Side-chain substitutions in a nanobody designed against glutaredoxin

The target is a glutaredoxin from Actinomycetota, with the sequence: MTGASPQPAGEPQLGATRVDITVVSTPACHYCADAELALTVIADRYPIHVRIVELESPEGLRLTARHRPAMSPLVLVNGQFFSAGRLPRKKLLAVLSTAIAEGTSSGDGSWVAS

The starting nanobody has the sequence: QGQLVESGGGLVQPGGSLRLSCADAGSPGKFLSMAWYRQAPGKERELVARIFSDGYLLYADFVKGRFTISRDNAKSTLYLQMNSLKPEDTAMYYCARIAFTEGILETYWGQGTRVTVSA

The two are predicted to dock like this:
């Protein structure tokens, strides 16, 4: 049993517009670690599915050859190139907001750091 | 993969305090973040507070300094100290651990503990 449910109890599964995010990551990579932490916050508010691919894995090598990123991490959104290097959070949120608006009519809340 | 077990909920008067605990002893592995969520009847579940693996903290706006999240790494236990409780804080409170499992970002949920604040 893989064991986790990303969905709140008692809510219907309205997120047919789930956005797939692939992060091609490597150890000892500050931008990779930063992106991964940021995605935990984003996953709280947006219907994303996040997959980590190791840079030196067969899939990581294929994706790197295809997209030729200048820096790690390589980030794909729904299989398409999104960014390389530091995750552009505002740009990502804009993409996610558009995807949710097209699939639903409701907005989301925002969080205040303390 | 252990389970998260919350405790410390109960009935309290407005202005009172409770300390919630979340034991993660069955799976003390790495995490990206841990968090407390709450859900009142008929409402959407909402984040209360989050602690990241690097120690950074994030609180929902409605907390306004009343709650404090912390983690005791030696005991693998997450805490939520709740002070100055209000009737609108009445909800089921859930602990969550967010981590990659076999390369997939997943959230592991506890069963919840009930907090009731009644005048």
């Amino acid at each position: 049993m893989t064991g986790a449910s990303p969905q709140p109890a008692g809510e219907p599964q309205l997120g047919a517009t789930r956005v797939d995010i692939t992060v091609v990551s490597t150890p000892a990579c500050h931008y990779c670690a930063d992106a991964e932490l940021a995605l935990t916050v984003i996953a709280d508010r947006y219907p994303i599915h996040v997959r980590i691919v190791e840079l030196e894995s067969p899939e990581g090598l294929r994706l790197t050859a295809r997209h030729r990123p200048a820096m790690s991490p390589l980030v794909l959104v729904n299989g398409q190139f999104f960014s390389a290097g530091r995750l552009p959070r505002k740009k990502l949120l804009a993409v996610l907001s558009t995807a949710i608006a097209e699939g639903t009519s409701s907005g989301d809340g925002s969080w205040v750091a303390s | 993969q252990g389970q998260l077990v919350e405790s410390g909920g109960g009935l309290v008067q407005p202005g009172g305090s409770l300390r919630l605990s979340c034991a993660d002893a069955g799976s003390p592995g790495k995490f990206l973040s841990m968090a407390w969520y709450r859900q009142a009847p008929g409402k959407e579940r909402e984040l209360v507070a989050r602690i990241f693996s690097d120690g950074y903290l994030l609180y929902a706006d409605f907390v306004k300094g009343r709650f404090t999240i912390s983690r005791d790494n030696a005991k693998s236990t997450l805490y939520l100290q709740m002070n100055s409780l209000k009737p609108e804080d009445t909800a089921m409170y859930y602990c969550a651990r967010i981590a990659f499992t076999e390369g997939i970002l997943e959230t592991y949920w506890g069963q919840g503990t009930r907090v009731t604040v009644s005048a």

All structures and binding effects described here are computed, and would have to be confirmed by experiment.

The first mutant takes the starting nanobody as its baseline and carries Leu57→Thr in CDR2, where the leucine has no lasting contact with the target. The predicted effect is negative. Threonine makes no lasting contact either, and although the binder shifts on the target, the contacts do not explain the loss.

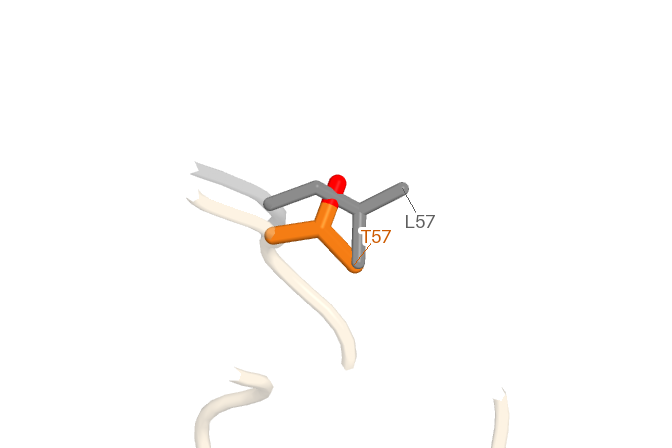
Leu57→Thr is shown with the old side chain in gray and the new in orange; target residues, blue in close-ups, are too distant to appear here. Only one of the repeated predictions is pictured each time, with dashes for its possible hydrogen bonds; a bond that most other predictions lack is treated as absent in the text.

The substitution Ile104→Thr alters a CDR3 residue that lies against target His49 and Arg51. Predicted affinity decreases sharply, and the mutant cannot be placed reliably on the target. Threonine keeps the branched shape of isoleucine but is shorter and more polar, so it probably covers these strand residues less well.

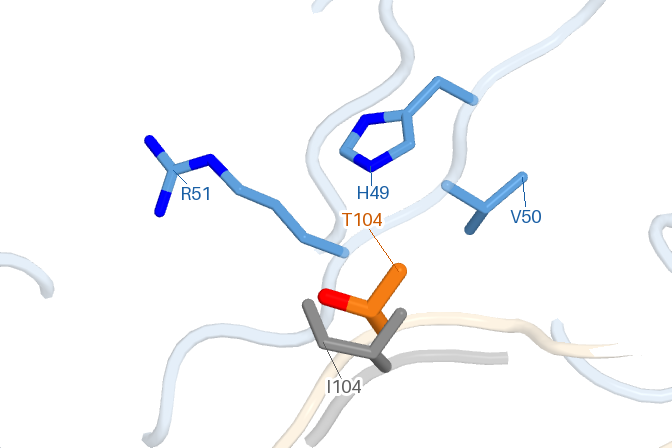
Ile104→Thr is shown beside target His49, Val50 and Arg51.

In CDR2, Phe52→Asn replaces a ring that rests on Leu37 and Val41 of the target helix. The computed effect is about neutral, and the baseline stays. Asparagine touches only Leu37, and the binder settles into a different position, suggesting that the ring's contact with Val41 is dispensable.

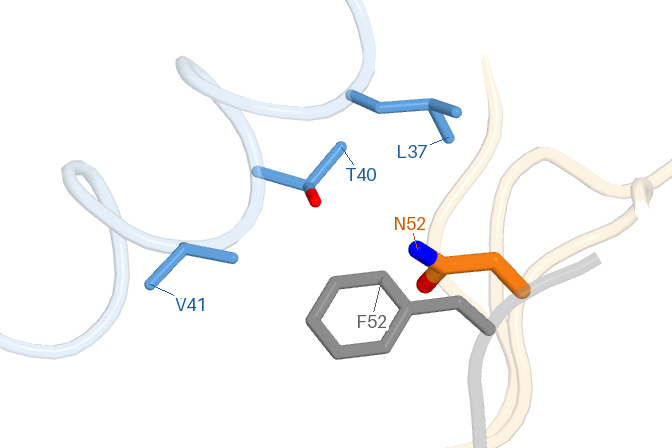
Phe52→Asn is shown with target Leu37, Thr40 and Val41.

The next mutant combines Lys30→Arg in CDR1 with Leu105→Met in CDR3. The lysine has no stable partner, while the leucine touches target Thr40 and Val50 and forms a backbone hydrogen bond with the latter. The pair is computed to be favorable and enters the baseline. Arg30 forms a salt bridge with target Glu36, and Met105 keeps the leucine's contacts while also reaching target Leu39. The binder shifts, and its Asp54 now meets target Leu37. Either the charge pairing or the longer, flexible methionine could account for the gain, as neither is tested alone.

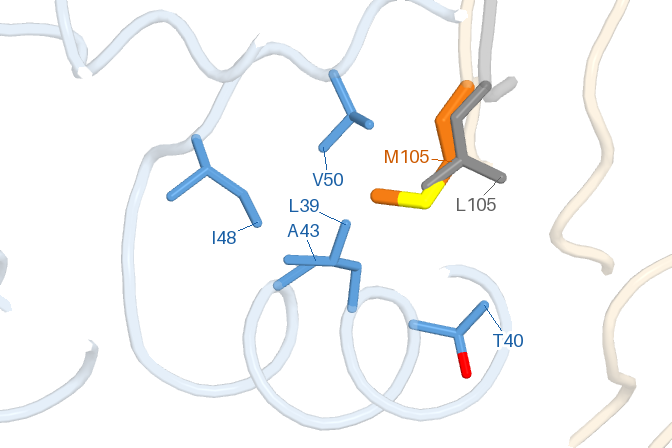
Leu105→Met is shown among target Leu39, Thr40, Ala43, Ile48 and Val50.

On this new baseline, Leu32→Tyr in CDR1 is paired with Phe100→Ile in CDR3. The leucine lies on target Leu37 and Thr40, and the phenylalanine on target Glu36, Val50 and Ile52. This mutant is expected to be a much weaker binder, and no dependable model of its complex emerges. Tyrosine may crowd the helix, or isoleucine may fill the ring's space poorly; the pair alone cannot distinguish these explanations.

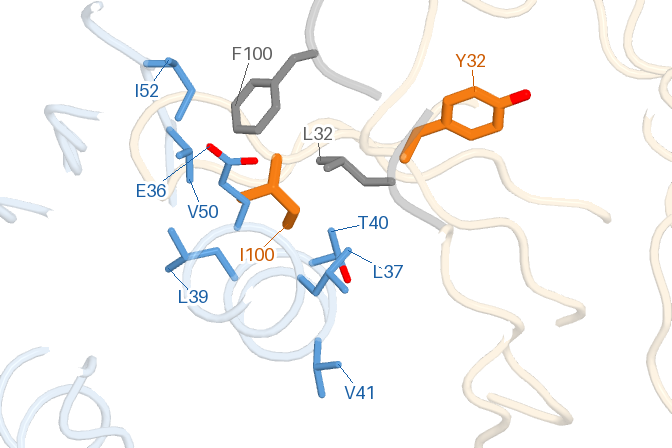
Leu32→Tyr and Phe100→Ile are overlaid on the baseline pose, with target Glu36, Leu37, Thr40, Val50 and Ile52 among the residues drawn.

Ile104→Thr is then made with Arg30 and Met105 present, again replacing the side chain that covers target His49 and Arg51. The predicted effect is negative. Threonine retains His49 but loses Arg51, and a new contact between binder Trp109 and target Ser5 does not compensate. The position appears to need enough nonpolar reach to span both strand residues.

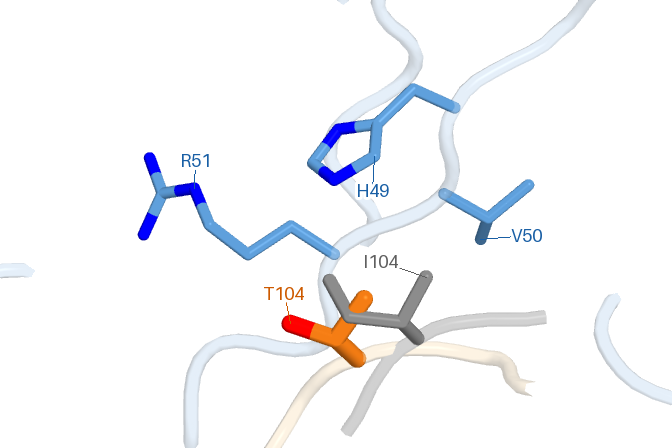
Ile104→Thr is shown with target His49, Val50 and Arg51.

Gly103→Phe adds a ring to a CDR3 residue whose backbone hydrogen-bonds to that of target Ile52. Predicted affinity decreases. The hydrogen bond survives and the phenylalanine touches target Ile52 and Glu54, but the binder moves. Glycine may allow a loop conformation that a bulky residue strains, at a cost greater than the added contacts repay.

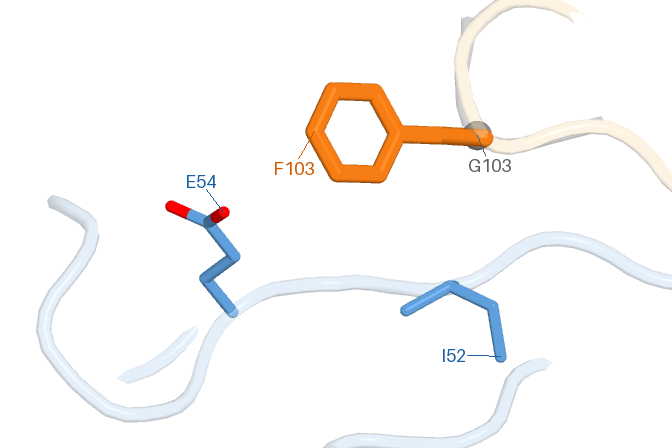
Gly103→Phe is shown next to target Ile52 and Glu54.

Gly103→Ala and Ile104→Glu together alter the glycine bonded to target Ile52 and the isoleucine lying across target His49 and Arg51. The combination is computed to be strongly unfavorable, leaving the binding geometry uncertain. Glutamate might seem a natural partner for Arg51, but any attraction is apparently outweighed by lost nonpolar contact, reduced backbone freedom, or both.

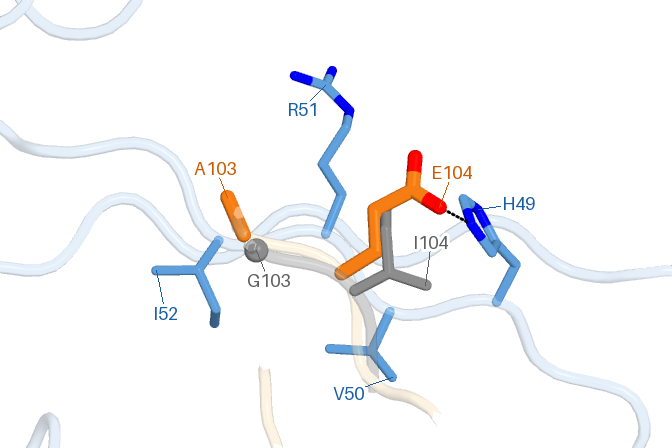
Gly103→Ala and Ile104→Glu are shown along target His49, Val50, Arg51 and Ile52.

Met105→Phe changes the residue that sits against target Leu39, Thr40 and Val50 and bonds to the Val50 backbone. The predicted effect is large and negative, with no trustworthy placement of the binder. Leucine and methionine are both accommodated here, so the space between helix and strand probably suits an aliphatic chain better than a broad, rigid ring.

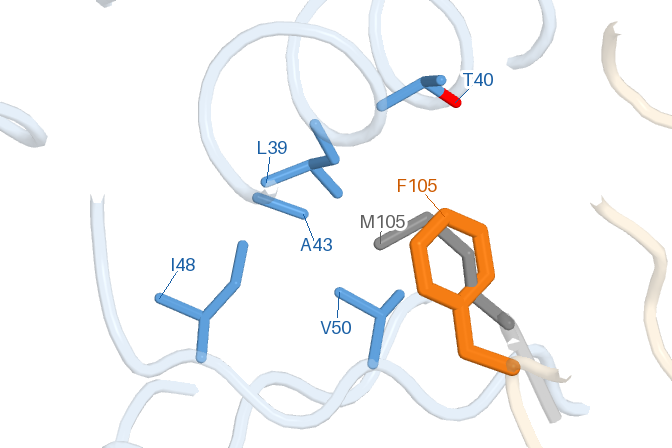
Met105→Phe is shown among target Leu39, Thr40, Ala43, Ile48 and Val50.

Further along CDR3, Tyr108→Arg replaces a residue with no persistent target contact. Predicted affinity is essentially unchanged, and the baseline keeps tyrosine. Arginine finds no steady partner either, consistent with a position outside the working interface.

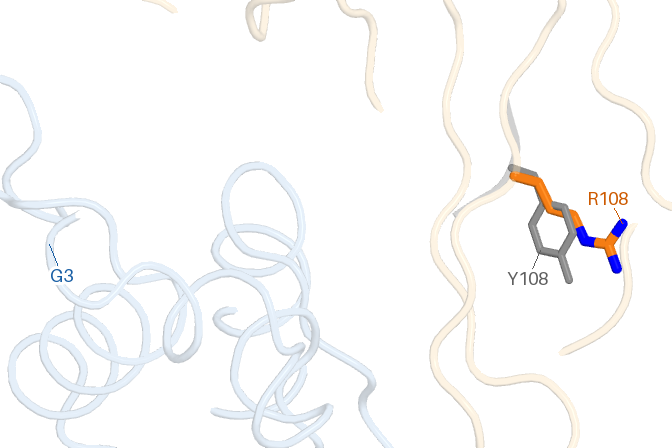
Tyr108→Arg is shown with target Gly3.

Ile98→Leu moves the branch point of a CDR3 side chain that rests on target Thr40. Predicted affinity decreases steeply, and the complex can no longer be modelled with confidence. Because the two residues match in size and are similarly nonpolar, shape is the likely cause: branching next to the backbone may fit the helix or support the loop.

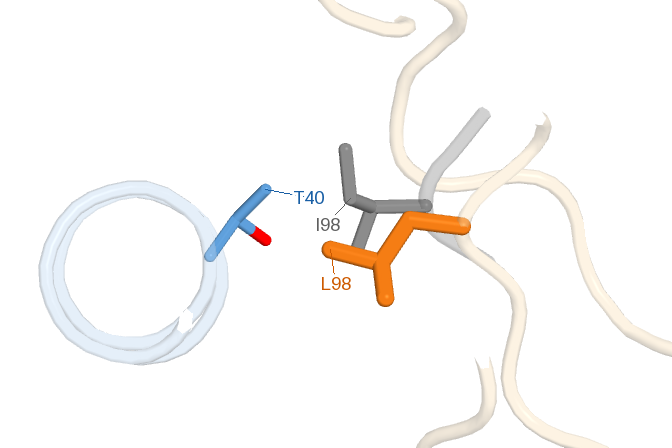
Ile98→Leu is shown beside target Thr40.

In CDR1, Ser33→Ala removes the hydroxyl from a residue that only grazes target Thr40. The predicted effect is positive, and Ala33 joins the baseline. Alanine itself has no steady target contact, but binder Arg50 gains a hydrogen bond to Thr40. The benefit therefore seems indirect, perhaps because losing the hydroxyl lets the arginine settle against the helix.

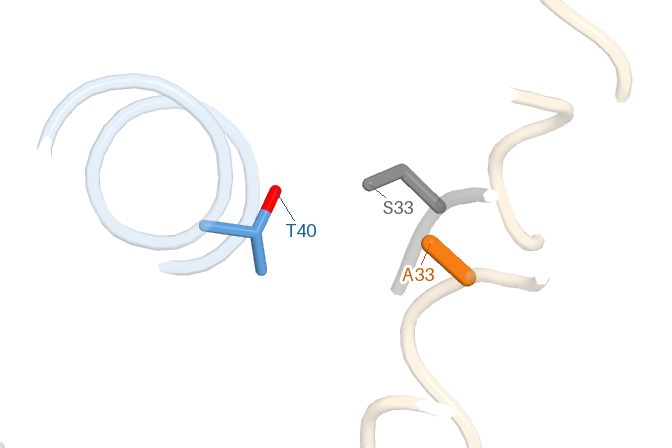
Ser33→Ala is shown with target Thr40.

Phe100→Ile is next made alone, replacing the ring that contacts target Glu36, Val50 and Ile52. The mutant is expected to be a stronger binder and becomes the baseline. Isoleucine keeps Glu36 and Ile52 but gives up Val50, so the gain may reflect an easier fit for a compact nonpolar side chain. This points to Leu32→Tyr as the likelier liability in the earlier pair, although that mutant also lacks Ala33.

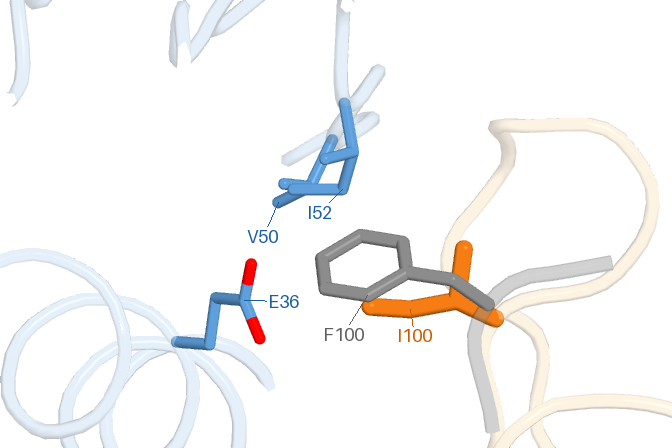
Phe100→Ile is shown with target Glu36, Val50 and Ile52.

Ile100→Asn puts a polar side chain of similar size where isoleucine meets target Glu36 and Ile52. The substitution is computed to be highly unfavorable, and no convincing bound arrangement is found. Since phenylalanine and isoleucine both serve here, the position probably needs nonpolar surface; an amide would have to shed water, perhaps without gaining hydrogen bonds in return.

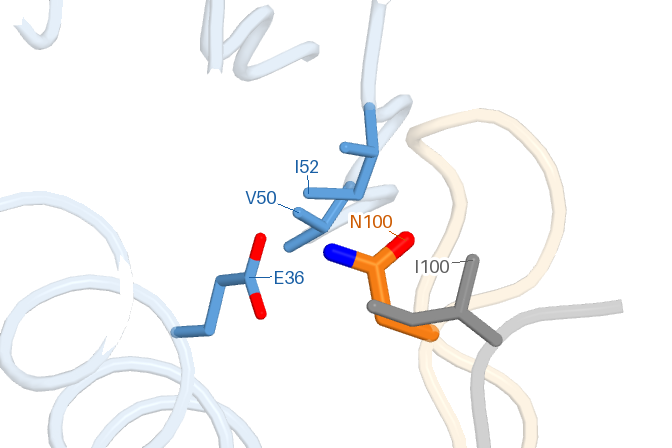
Ile100→Asn is overlaid on the baseline pose beside target Glu36, Val50 and Ile52.

Ile104→Pro places a cyclic residue at the position covering target His49 and Arg51. The predicted effect is strongly negative, and the binder's position becomes uncertain. Proline has less reach and restricts the backbone, which may disturb the flanking hydrogen bonds from binder Gly103 and Met105 to the target strand.

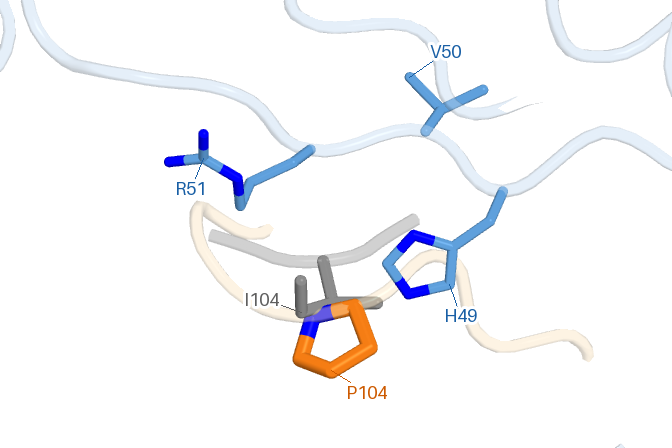
Ile104→Pro is overlaid on the baseline pose beside target His49, Val50 and Arg51.

Ile98→Tyr exchanges the side chain resting on target Thr40 for a larger, aromatic one. Predicted affinity decreases. Tyrosine still touches Thr40 and adds a hydrogen bond to target Asp44, while binder Arg50 gains contact with target Val41, so the contacts alone do not explain the loss. Taken with the leucine result, it suggests that the particular shape of isoleucine matters here.

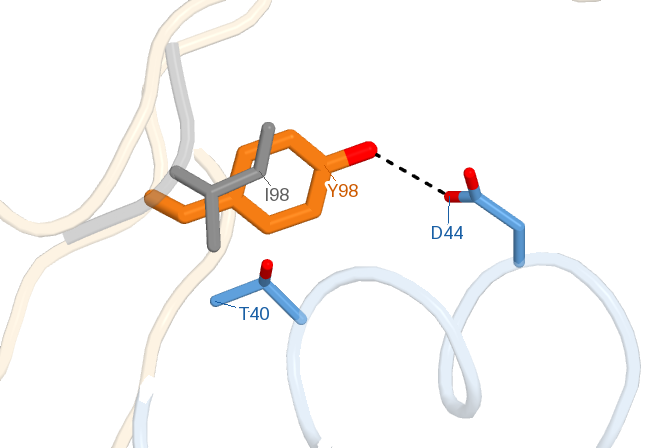
Ile98→Tyr is shown with target Thr40 and Asp44.

The best design of the series carries Lys30→Arg, Ser33→Ala, Phe100→Ile and Leu105→Met. Its interface is modelled with confidence, and it is expected to be a much stronger binder than the starting nanobody.

Its sequence is: QGQLVESGGGLVQPGGSLRLSCADAGSPGRFLAMAWYRQAPGKERELVARIFSDGYLLYADFVKGRFTISRDNAKSTLYLQMNSLKPEDTAMYYCARIAITEGIMETYWGQGTRVTVSA

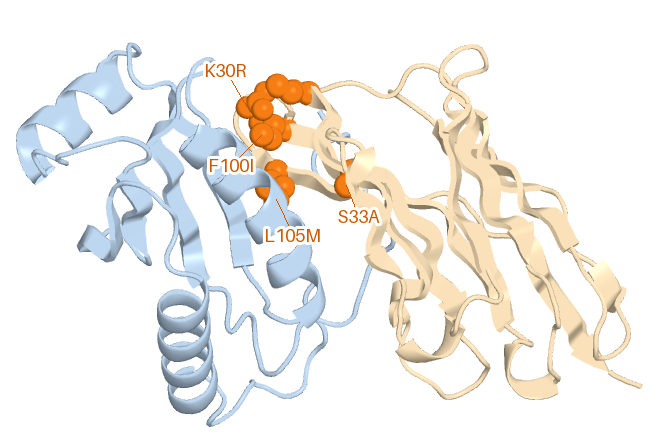
The whole final complex is shown with the target in pale blue, the binder in pale orange and the side chains that differ from the start as orange spheres.

The predictions favor a binder that engages the target's helix and the neighboring strand together. Along the strand, binder Gly103 and Met105 form backbone hydrogen bonds with target Ile52 and Val50. Glycine is preferred at 103, with aliphatic side chains around it: a compact isoleucine at 100 against target Glu36 and Ile52, isoleucine at 104 across target His49 and Arg51, and a flexible chain such as methionine at 105, between helix and strand.

On the helix, binder Leu32 and Ile98 supply nonpolar contact at target Thr40, and binder Phe52 and Asp54 touch target Leu37, though the ring at 52 appears replaceable. Polar contacts flank this patch: binder Arg30 pairs with target Glu36, while binder Arg50 and framework Tyr37 engage target Asp44. Alanine is favored over serine at binder position 33.

The predictions argue against polar residues at binder positions 100 and 104, proline at 104, phenylalanine at 103 or 105, leucine or tyrosine at 98, threonine at 57 and, less certainly, tyrosine at 32. On this surface they favor well-fitting side chains over larger ones that merely add contacts.